# Fitting a nanobody to the helix and strand of a FeoA-like domain

A protein surface that mixes charged side chains, greasy ones and an exposed strand edge asks several things of a binder at once. Backbone groups need hydrogen-bond partners, and hydrophobic patches need covering without stranding the charges beside them. Our target, a ferrous iron transporter FeoA-like domain-containing protein from Bacillota, poses this problem.

Target sequence: MPLTMASPGKEVKVVDIRDCGDIRRRLLDMGLVNGTAVRVISRNASSLLIGVNHTRLVLDFGLAYRILVQ

Starting nanobody: QVQLQESGGGLVQPGGSLRLSCAASGRISSDNYMSWFRQAPGKEREFVATAVPGYSIEFYADSVQGRFTVSRDNAKNTVYLQMNSLKPEDTAVYYCAITRSPRRADSALYWGQGTQVTVSS

Backbone model:
Amino acid sequence: MPLTMASPGKEVKVVDIRDCGDIRRRLLDMGLVNGTAVRVISRNASSLLIGVNHTRLVLDFGLAYRILVQ
Amino acid sequence: QVQLQESGGGLVQPGGSLRLSCAASGRISSDNYMSWFRQAPGKEREFVATAVPGYSIEFYADSVQGRFTVSRDNAKNTVYLQMNSLKPEDTAVYYCAITRSPRRADSALYWGQGTQVTVSS
Repeated sequence: MPLTMASPGKEVKVVDIRDCGDIRRRLLDMGLVNGTAVRVISRNASSLLIGVNHTRLVLDFGLAYRILVQ
Repeated sequence: QVQLQESGGGLVQPGGSLRLSCAASGRISSDNYMSWFRQAPGKEREFVATAVPGYSIEFYADSVQGRFTVSRDNAKNTVYLQMNSLKPEDTAVYYCAITRSPRRADSALYWGQGTQVTVSS
């Protein structure tokens, strides 16, 4: 499912990134590789705050939608 | 060659705010990142924040999320770190870097000289 549909506070794992361009590379640089555990912390009007390892990542919804989790 | 110049450091009371700037001279590859690091006395240099050019992506260390905001002005080739709700634990020399990996100090191609931030009552 898209990361935007994950329940807040629940740990999910990255399955894929639906983009074959530069944004995929950027997200991989930030540790969003397949099998990485992520947790949705909060949402605001336009973006998603997620926990990844010992860091926080702020993504707009259009980018977060491209991250598939299970 | 790229030169980095940080500014905006200083002494501030707990709960206060500072805004750091890092101006870059020269060309920066679009494949690189402009990242902030900090080093407290007797500690290793640690990652603070990165802005990703061209995308609405902000990447933060857990210890600063919600208090610090990273941003970039591409026209001025400058990155900013807005630091709010400062704590004594934030006392460090803050460094700007151009890196190949957003959070890895050992991937840095260029370092600024650093700017001292001191949070004390």

All structures and binding outcomes here are computational estimates, with no measurement behind them. Residues are numbered sequentially along each chain, without an antibody numbering scheme.

In the starting model, the binder's CDR1 loop meets a target helix carrying Arg25, Arg26, Asp29 and Met30. CDR2 and the adjoining framework pair with the target's backbone at Val58, Arg56 and His54. Each candidate is built on the current lead, the best design so far, and compared with it.

## S56Y and E58L

With S56Y and E58L in CDR2, predicted affinity is higher. Binder Ser56 touches only target Asp60, whereas tyrosine also reaches Ser47 and Val58 and forms a backbone hydrogen bond with Asp60. Binder Leu58 keeps glutamate's backbone pairing with target Val58 while offering it a greasier neighbor, and binder Tyr55 gains target Leu63. Better coverage of the strand may explain the gain. Both mutations enter the current lead.

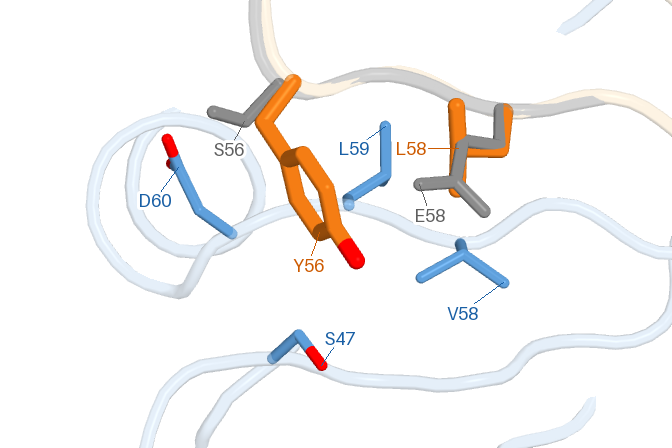
S56Y and E58L beside target Ser47, Val58, Leu59 and Asp60, with old side chains gray, new ones orange and target residues blue. Throughout, dashed lines are the polar contacts of just the one model drawn; the discussion ignores those that don't recur across predictions.

## Y33Q

The CDR1 mutation Y33Q is predicted to bind much worse. Binder Tyr33 lies against target Arg26, Asp29 and Met30, hydrogen-bonding to Arg26 and Asp29. Glutamine can form hydrogen bonds but lacks the broad ring, and the candidate has no reliable modelled placement.

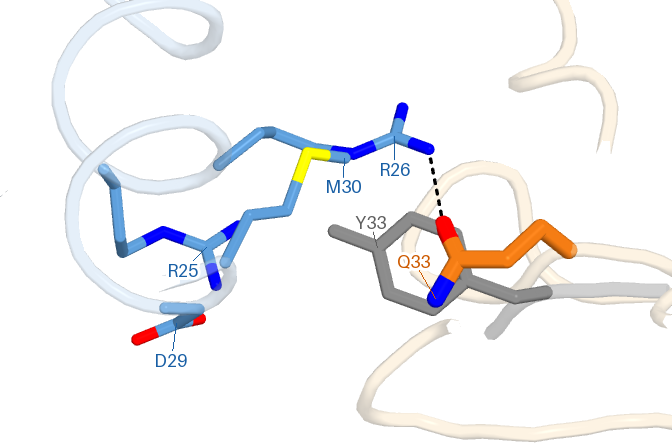
Y33Q near target Arg25, Arg26, Asp29 and Met30.

## S30V, D31V and Y56W

Together, S30V, D31V and Y56W come out far behind in the prediction. In CDR1, Val30 preserves the backbone hydrogen bond to target Arg26, but Val31 trades a salt bridge with target Arg25 for simple contact. Binder Trp56 still touches target Asp60, yet loses the backbone bond to it and the contacts with Ser47 and Val58. Any of these losses could contribute.

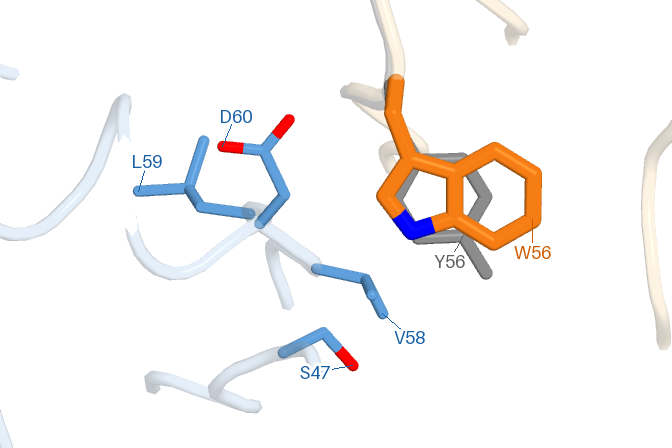
Y56W with target Ser47, Val58, Leu59 and Asp60.

## L58I

L58I is far inferior by the score. Binder Leu58 rests against target Val58 and pairs with its backbone. Isoleucine branches closer to the main chain, which might disturb that fit, but it usually suits strands well. The modelled complex is too uncertain to supply an explanation.

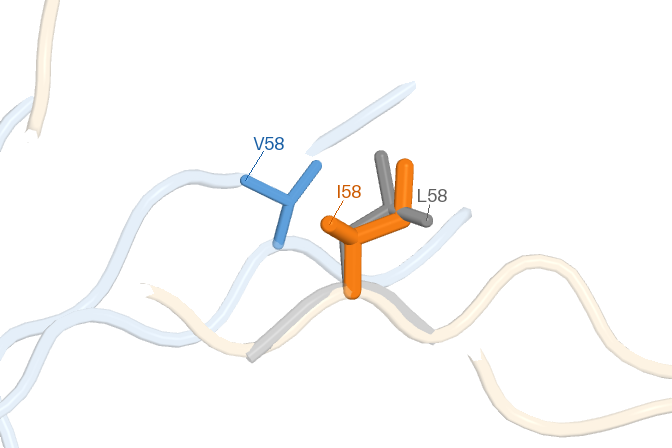
L58I opposite target Val58.

## I57V

Shortening a CDR2 side chain with I57V lowers predicted affinity. Binder Ile57 reaches a hydrophobic patch formed by target Met30, Leu59 and Leu63. Valine contacts only target Leu57, and binder Tyr55 stops resting against target Asp22. The smaller residue probably leaves the patch underfilled.

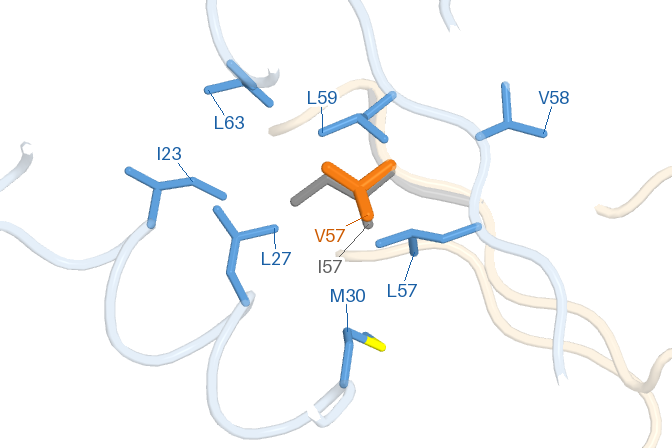
I57V among target Ile23, Leu27, Met30, Leu57, Leu59 and Leu63.

## D31N and I57R

The candidate carrying D31N and I57R is predicted to bind far worse. Asparagine removes the charge that pairs with target Arg25, while arginine brings a charge to the position facing target Met30, Leu59 and Leu63. Both are plausible costs, though no dependable binding arrangement emerges.

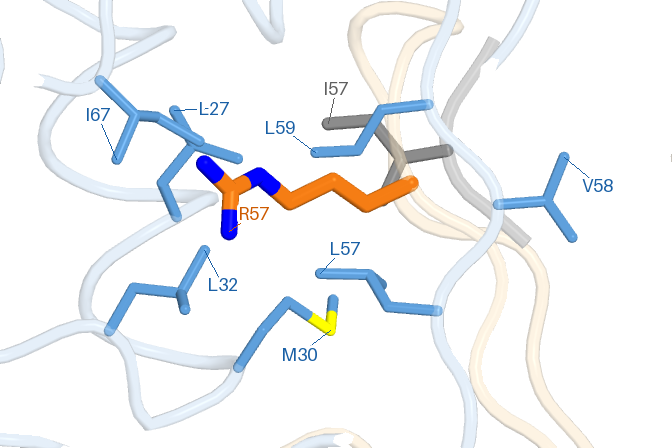
I57R, laid onto the earlier design's pose, near target Leu27, Met30, Leu57 and Leu59.

## Y33N and L58I

Combining Y33N with L58I gives much lower predicted affinity. Asparagine removes the binder's ring from the target helix, and isoleucine alters the side chain beside target Val58. The new contacts are uncertain, and since L58I is already costly alone, asparagine's share is unknown.

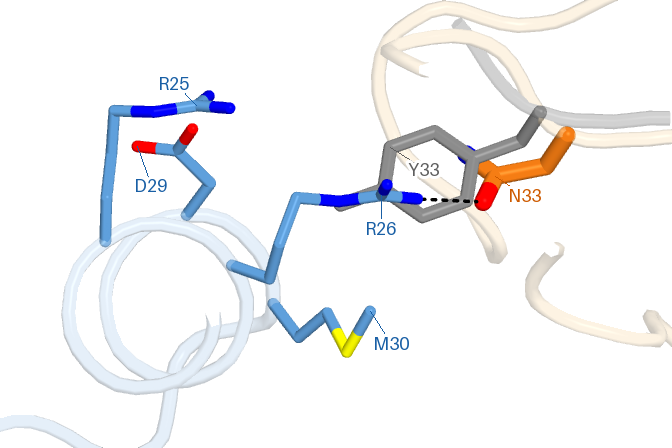
Y33N beside target Arg25, Arg26, Asp29 and Met30.

## Y33F

Y33F falls far behind in the prediction. Phenylalanine still touches target Arg26 and Met30, but loses tyrosine's hydrogen bonds and its contact with Asp29. Other contacts shift too: binder Arg103 gains hydrogen bonds to target Thr55 and the Met30 backbone, while binder Phe59 loses Thr55. Only a hydroxyl has been removed, which suggests that it helps anchor the binder on the helix.

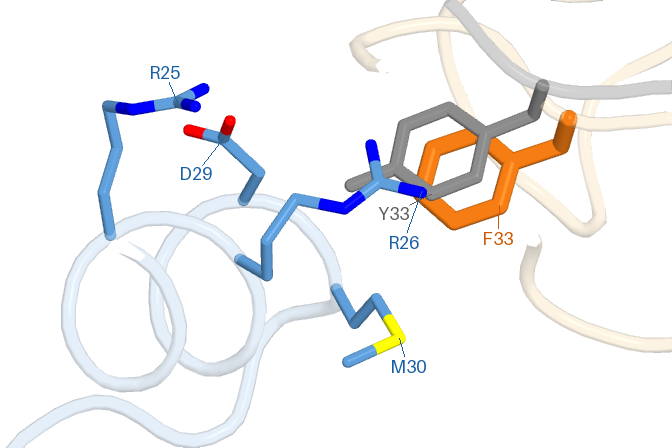
Y33F facing target Arg25, Arg26, Asp29 and Met30.

## V52F

Predicted affinity is much lower with V52F in CDR2. Binder Val52 touches target Arg26, and phenylalanine extends to Met30 as well. However, binder Tyr33 loses its contact with Met30, and binder Tyr55 loses Arg26. The added ring seems to compete with its neighbors for the same surface.

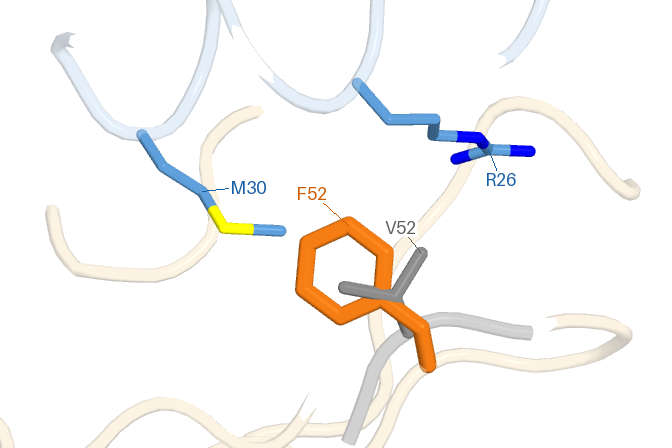
V52F next to target Arg26 and Met30.

## Y33W

Y33W is predicted to bind much worse. Tryptophan is aromatic, but it is larger than tyrosine and places its hydrogen-bond donor differently. It may be unable to reproduce the bonds to target Arg26 and Asp29, although its placement is too uncertain to tell.

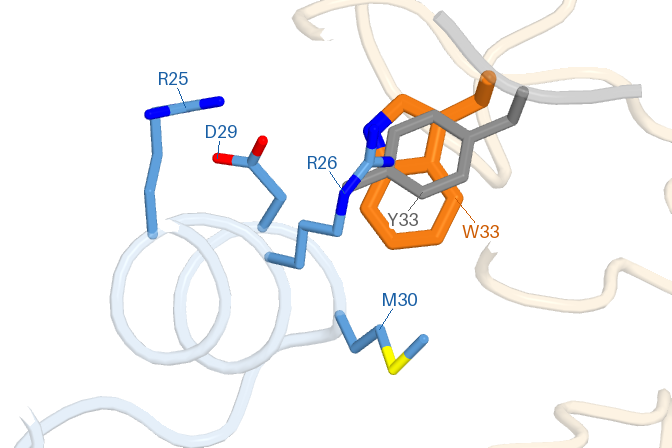
Y33W with target Arg25, Arg26, Asp29 and Met30.

## Y33S, Y55R and F59I

The combination of Y33S, Y55R and F59I is far inferior by the score. Besides Tyr33, it removes binder Tyr55, which hydrogen-bonds to target Asp22 and touches Ile23, Arg26 and Leu63. It also replaces binder Phe59, which covers target Met30, Thr55 and Leu57. The model cannot place this candidate reliably, and no single mutation can be blamed.

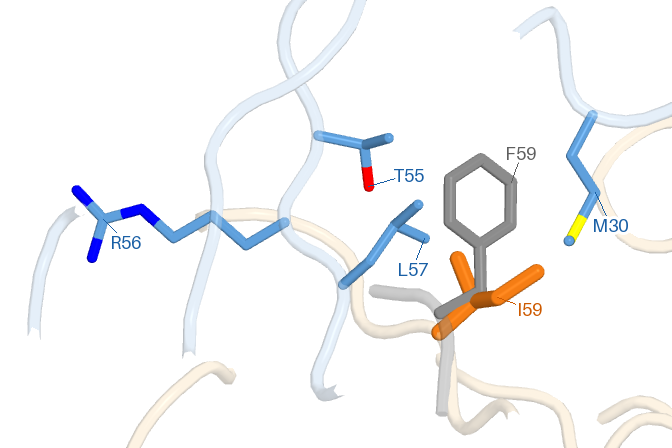
F59I near target Met30, Thr55, Arg56 and Leu57.

## S30Q and L58D

S30Q with L58D comes out far behind in the prediction. Binder Ser30 and Leu58 make backbone hydrogen bonds to target Arg26 and Val58, respectively. Aspartate is a poor strand former and an awkward neighbor for valine, which may matter, but there is no trustworthy arrangement to check this against.

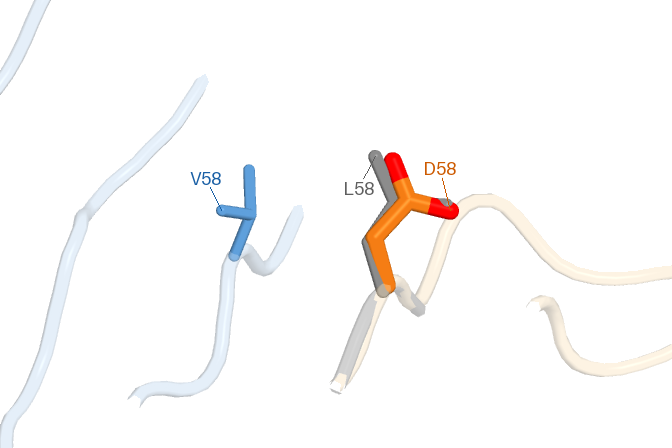
L58D opposite target Val58.

## I57M

I57M is predicted to bind better. Methionine keeps isoleucine's contacts with target Met30, Leu59 and Leu63 and adds Arg26 and Leu27. A long, flexible, uncharged chain appears to fill the space between helix and strand more fully, consistent with the setbacks for valine and the arginine-bearing candidate. Met57 joins the current lead.

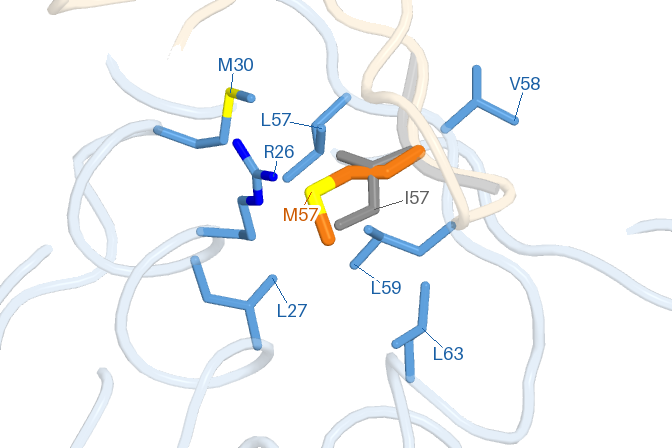
I57M among target Arg26, Leu27, Met30, Leu59 and Leu63.

## F59L

F59L, at the end of CDR2, comes out ahead in the prediction. Leucine touches target Met30, Thr55 and Leu57, just as phenylalanine does, so the contacts alone do not explain the gain. A smaller hydrophobic group may simply fit more comfortably. The mutation is carried forward.

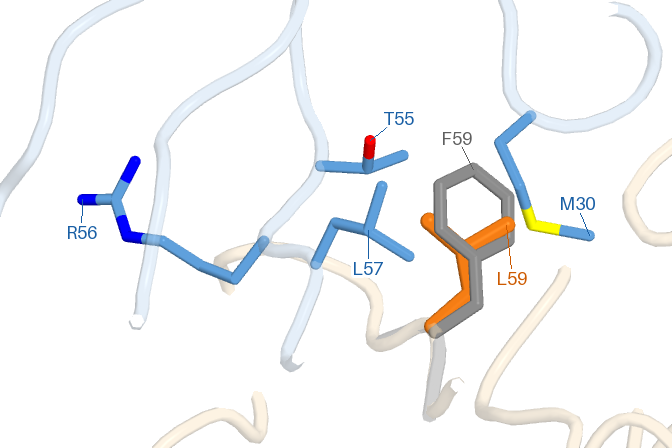
F59L beside target Met30, Thr55, Arg56 and Leu57.

## Y55R, L58N and L59Q

With Y55R, L58N and L59Q, predicted affinity is far lower. Of tyrosine's partners, binder Arg55 retains only target Ile23. Binder Asn58 keeps the backbone bond to target Val58 but no longer nestles against it. Binder Gln59 holds its contacts and adds hydrogen bonds to target Thr55 and the Met30 backbone. These apparently cannot offset the losses, perhaps because polar groups must shed water to form them.

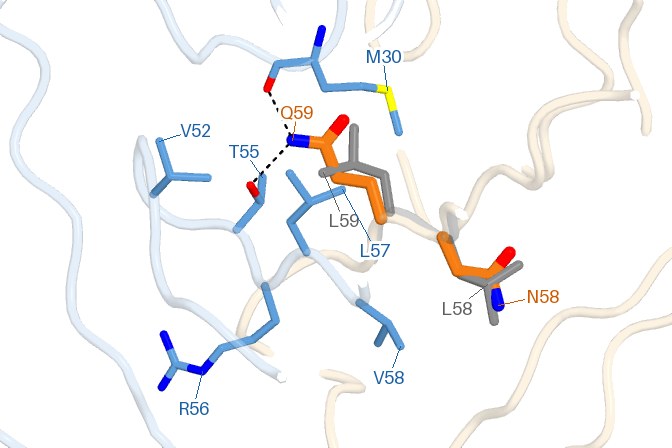
L59Q and L58N with target Met30, Thr55, Arg56, Leu57 and Val58.

## Y56S

The reversion Y56S is predicted to bind worse. Serine keeps the backbone bond and contact with target Asp60 but gives up Ser47 and Val58, and binder Leu58 also loses its packing against target Val58. This isolates a benefit of Tyr56, probably from its ring covering the strand.

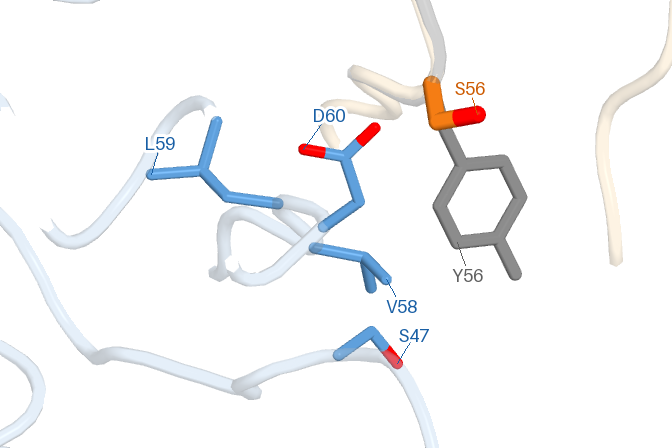
Y56S near target Ser47, Val58, Leu59 and Asp60.

## D31Q

D31Q leaves predicted affinity about the same. Glutamine gives up the salt bridge with target Arg25 but stays against that residue, and makes backbone hydrogen bonds with Arg25 and Arg26. The charge pair therefore seems replaceable by other polar contacts. The current lead keeps Asp31.

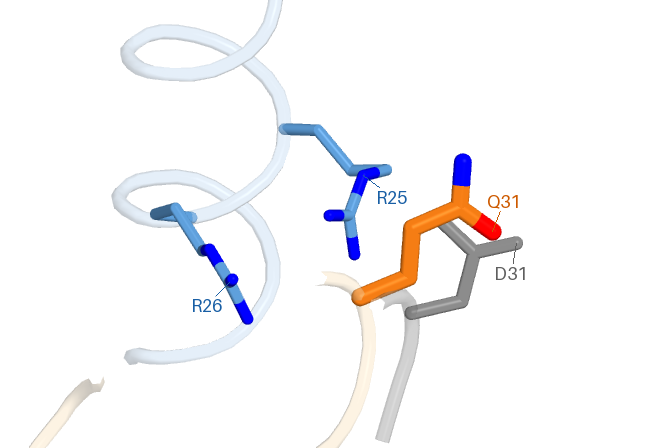
D31Q beside target Arg25 and Arg26.

## Y33D and Y55M

Pairing Y33D with Y55M is far inferior by the score. Binder Asp33 forms a salt bridge with target Arg26 but abandons Asp29 and Met30. Binder Met55 retains target Arg26 and Leu63 while losing Asp22 and Ile23. Binder Ser30, Val52 and Met57 all lose contacts with Arg26 too. A new charge pair seems a poor exchange for the tyrosines' wider network.

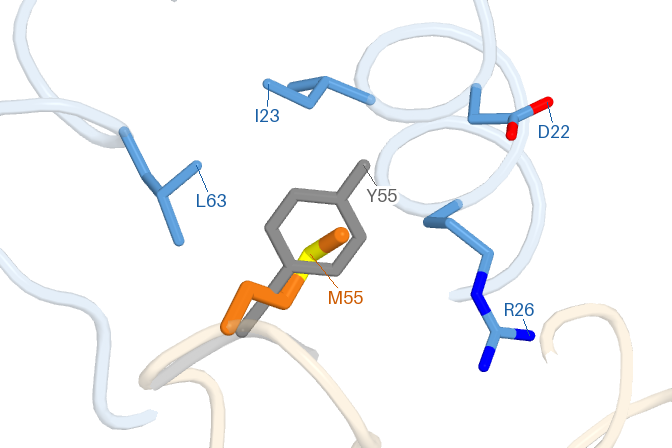
Y55M with target Asp22, Ile23, Arg26 and Leu63.

## P53K, S101L and R103S

P53K in CDR2, with S101L and R103S in CDR3, gives higher predicted affinity. Binder Leu101 rests against target Asp29, where serine has no consistent partner. Binder Pro53 and Arg103 only graze the target, and their replacements make no lasting contact. Binder framework residue Phe47 gains target Thr55, while binder Val52 loses target Arg26. The added packing may help, but the credit belongs to the set, and all three mutations are kept.

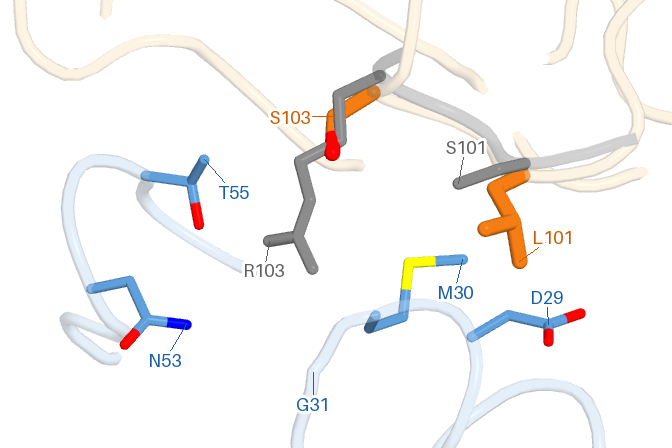
R103S and S101L near target Asp29, Met30, Gly31, Asn53 and Thr55.

## The resulting design

The best design overall carries P53K, S56Y, I57M, E58L, F59L, S101L and R103S. It is predicted to bind far better than the starting nanobody, and its interface is modelled with confidence.

Final sequence: QVQLQESGGGLVQPGGSLRLSCAASGRISSDNYMSWFRQAPGKEREFVATAVKGYYMLLYADSVQGRFTVSRDNAKNTVYLQMNSLKPEDTAVYYCAITRLPSRADSALYWGQGTQVTVSS

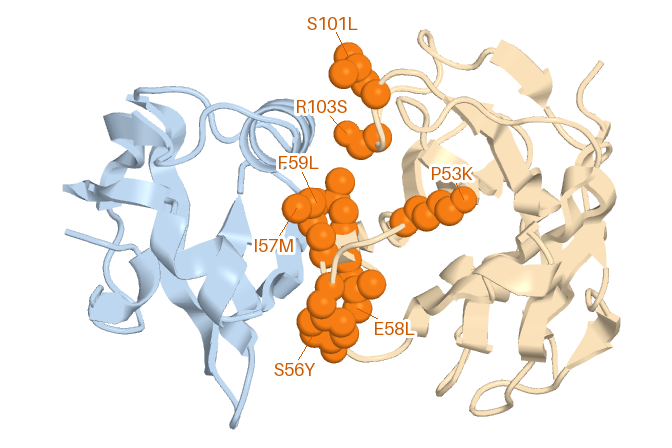
The whole final complex, with the target pale blue, the binder pale orange and side chains that differ from the start shown as orange spheres.

## What this target wants from a binder

Along the helix, the predictions favor tyrosine at binder position 33, combining a ring with hydrogen bonds to target Arg26 and Asp29. Binder Tyr55 plays a similar role at target Asp22, though it is only replaced alongside other mutations. Binder position 31 accepts aspartate or glutamine, and CDR3 covers target Asp29 with Leu101 and Pro102.

Along the strand, they favor backbone pairing through binder positions 56, 58, 60 and 62, supported by well-fitted side chains: tyrosine at 56, methionine reaching into the hydrophobic patch from 57, and leucine at 58 and 59. Binder Asp62 adds a salt bridge to target Arg56.

The predictions argue against replacing binder Tyr33, adding a bulky ring at 52, shortening 57 or putting isoleucine at 58. Combinations that swap the hydrophobic residues at 57 to 59 for polar or charged ones also fare poorly, even when they add hydrogen bonds.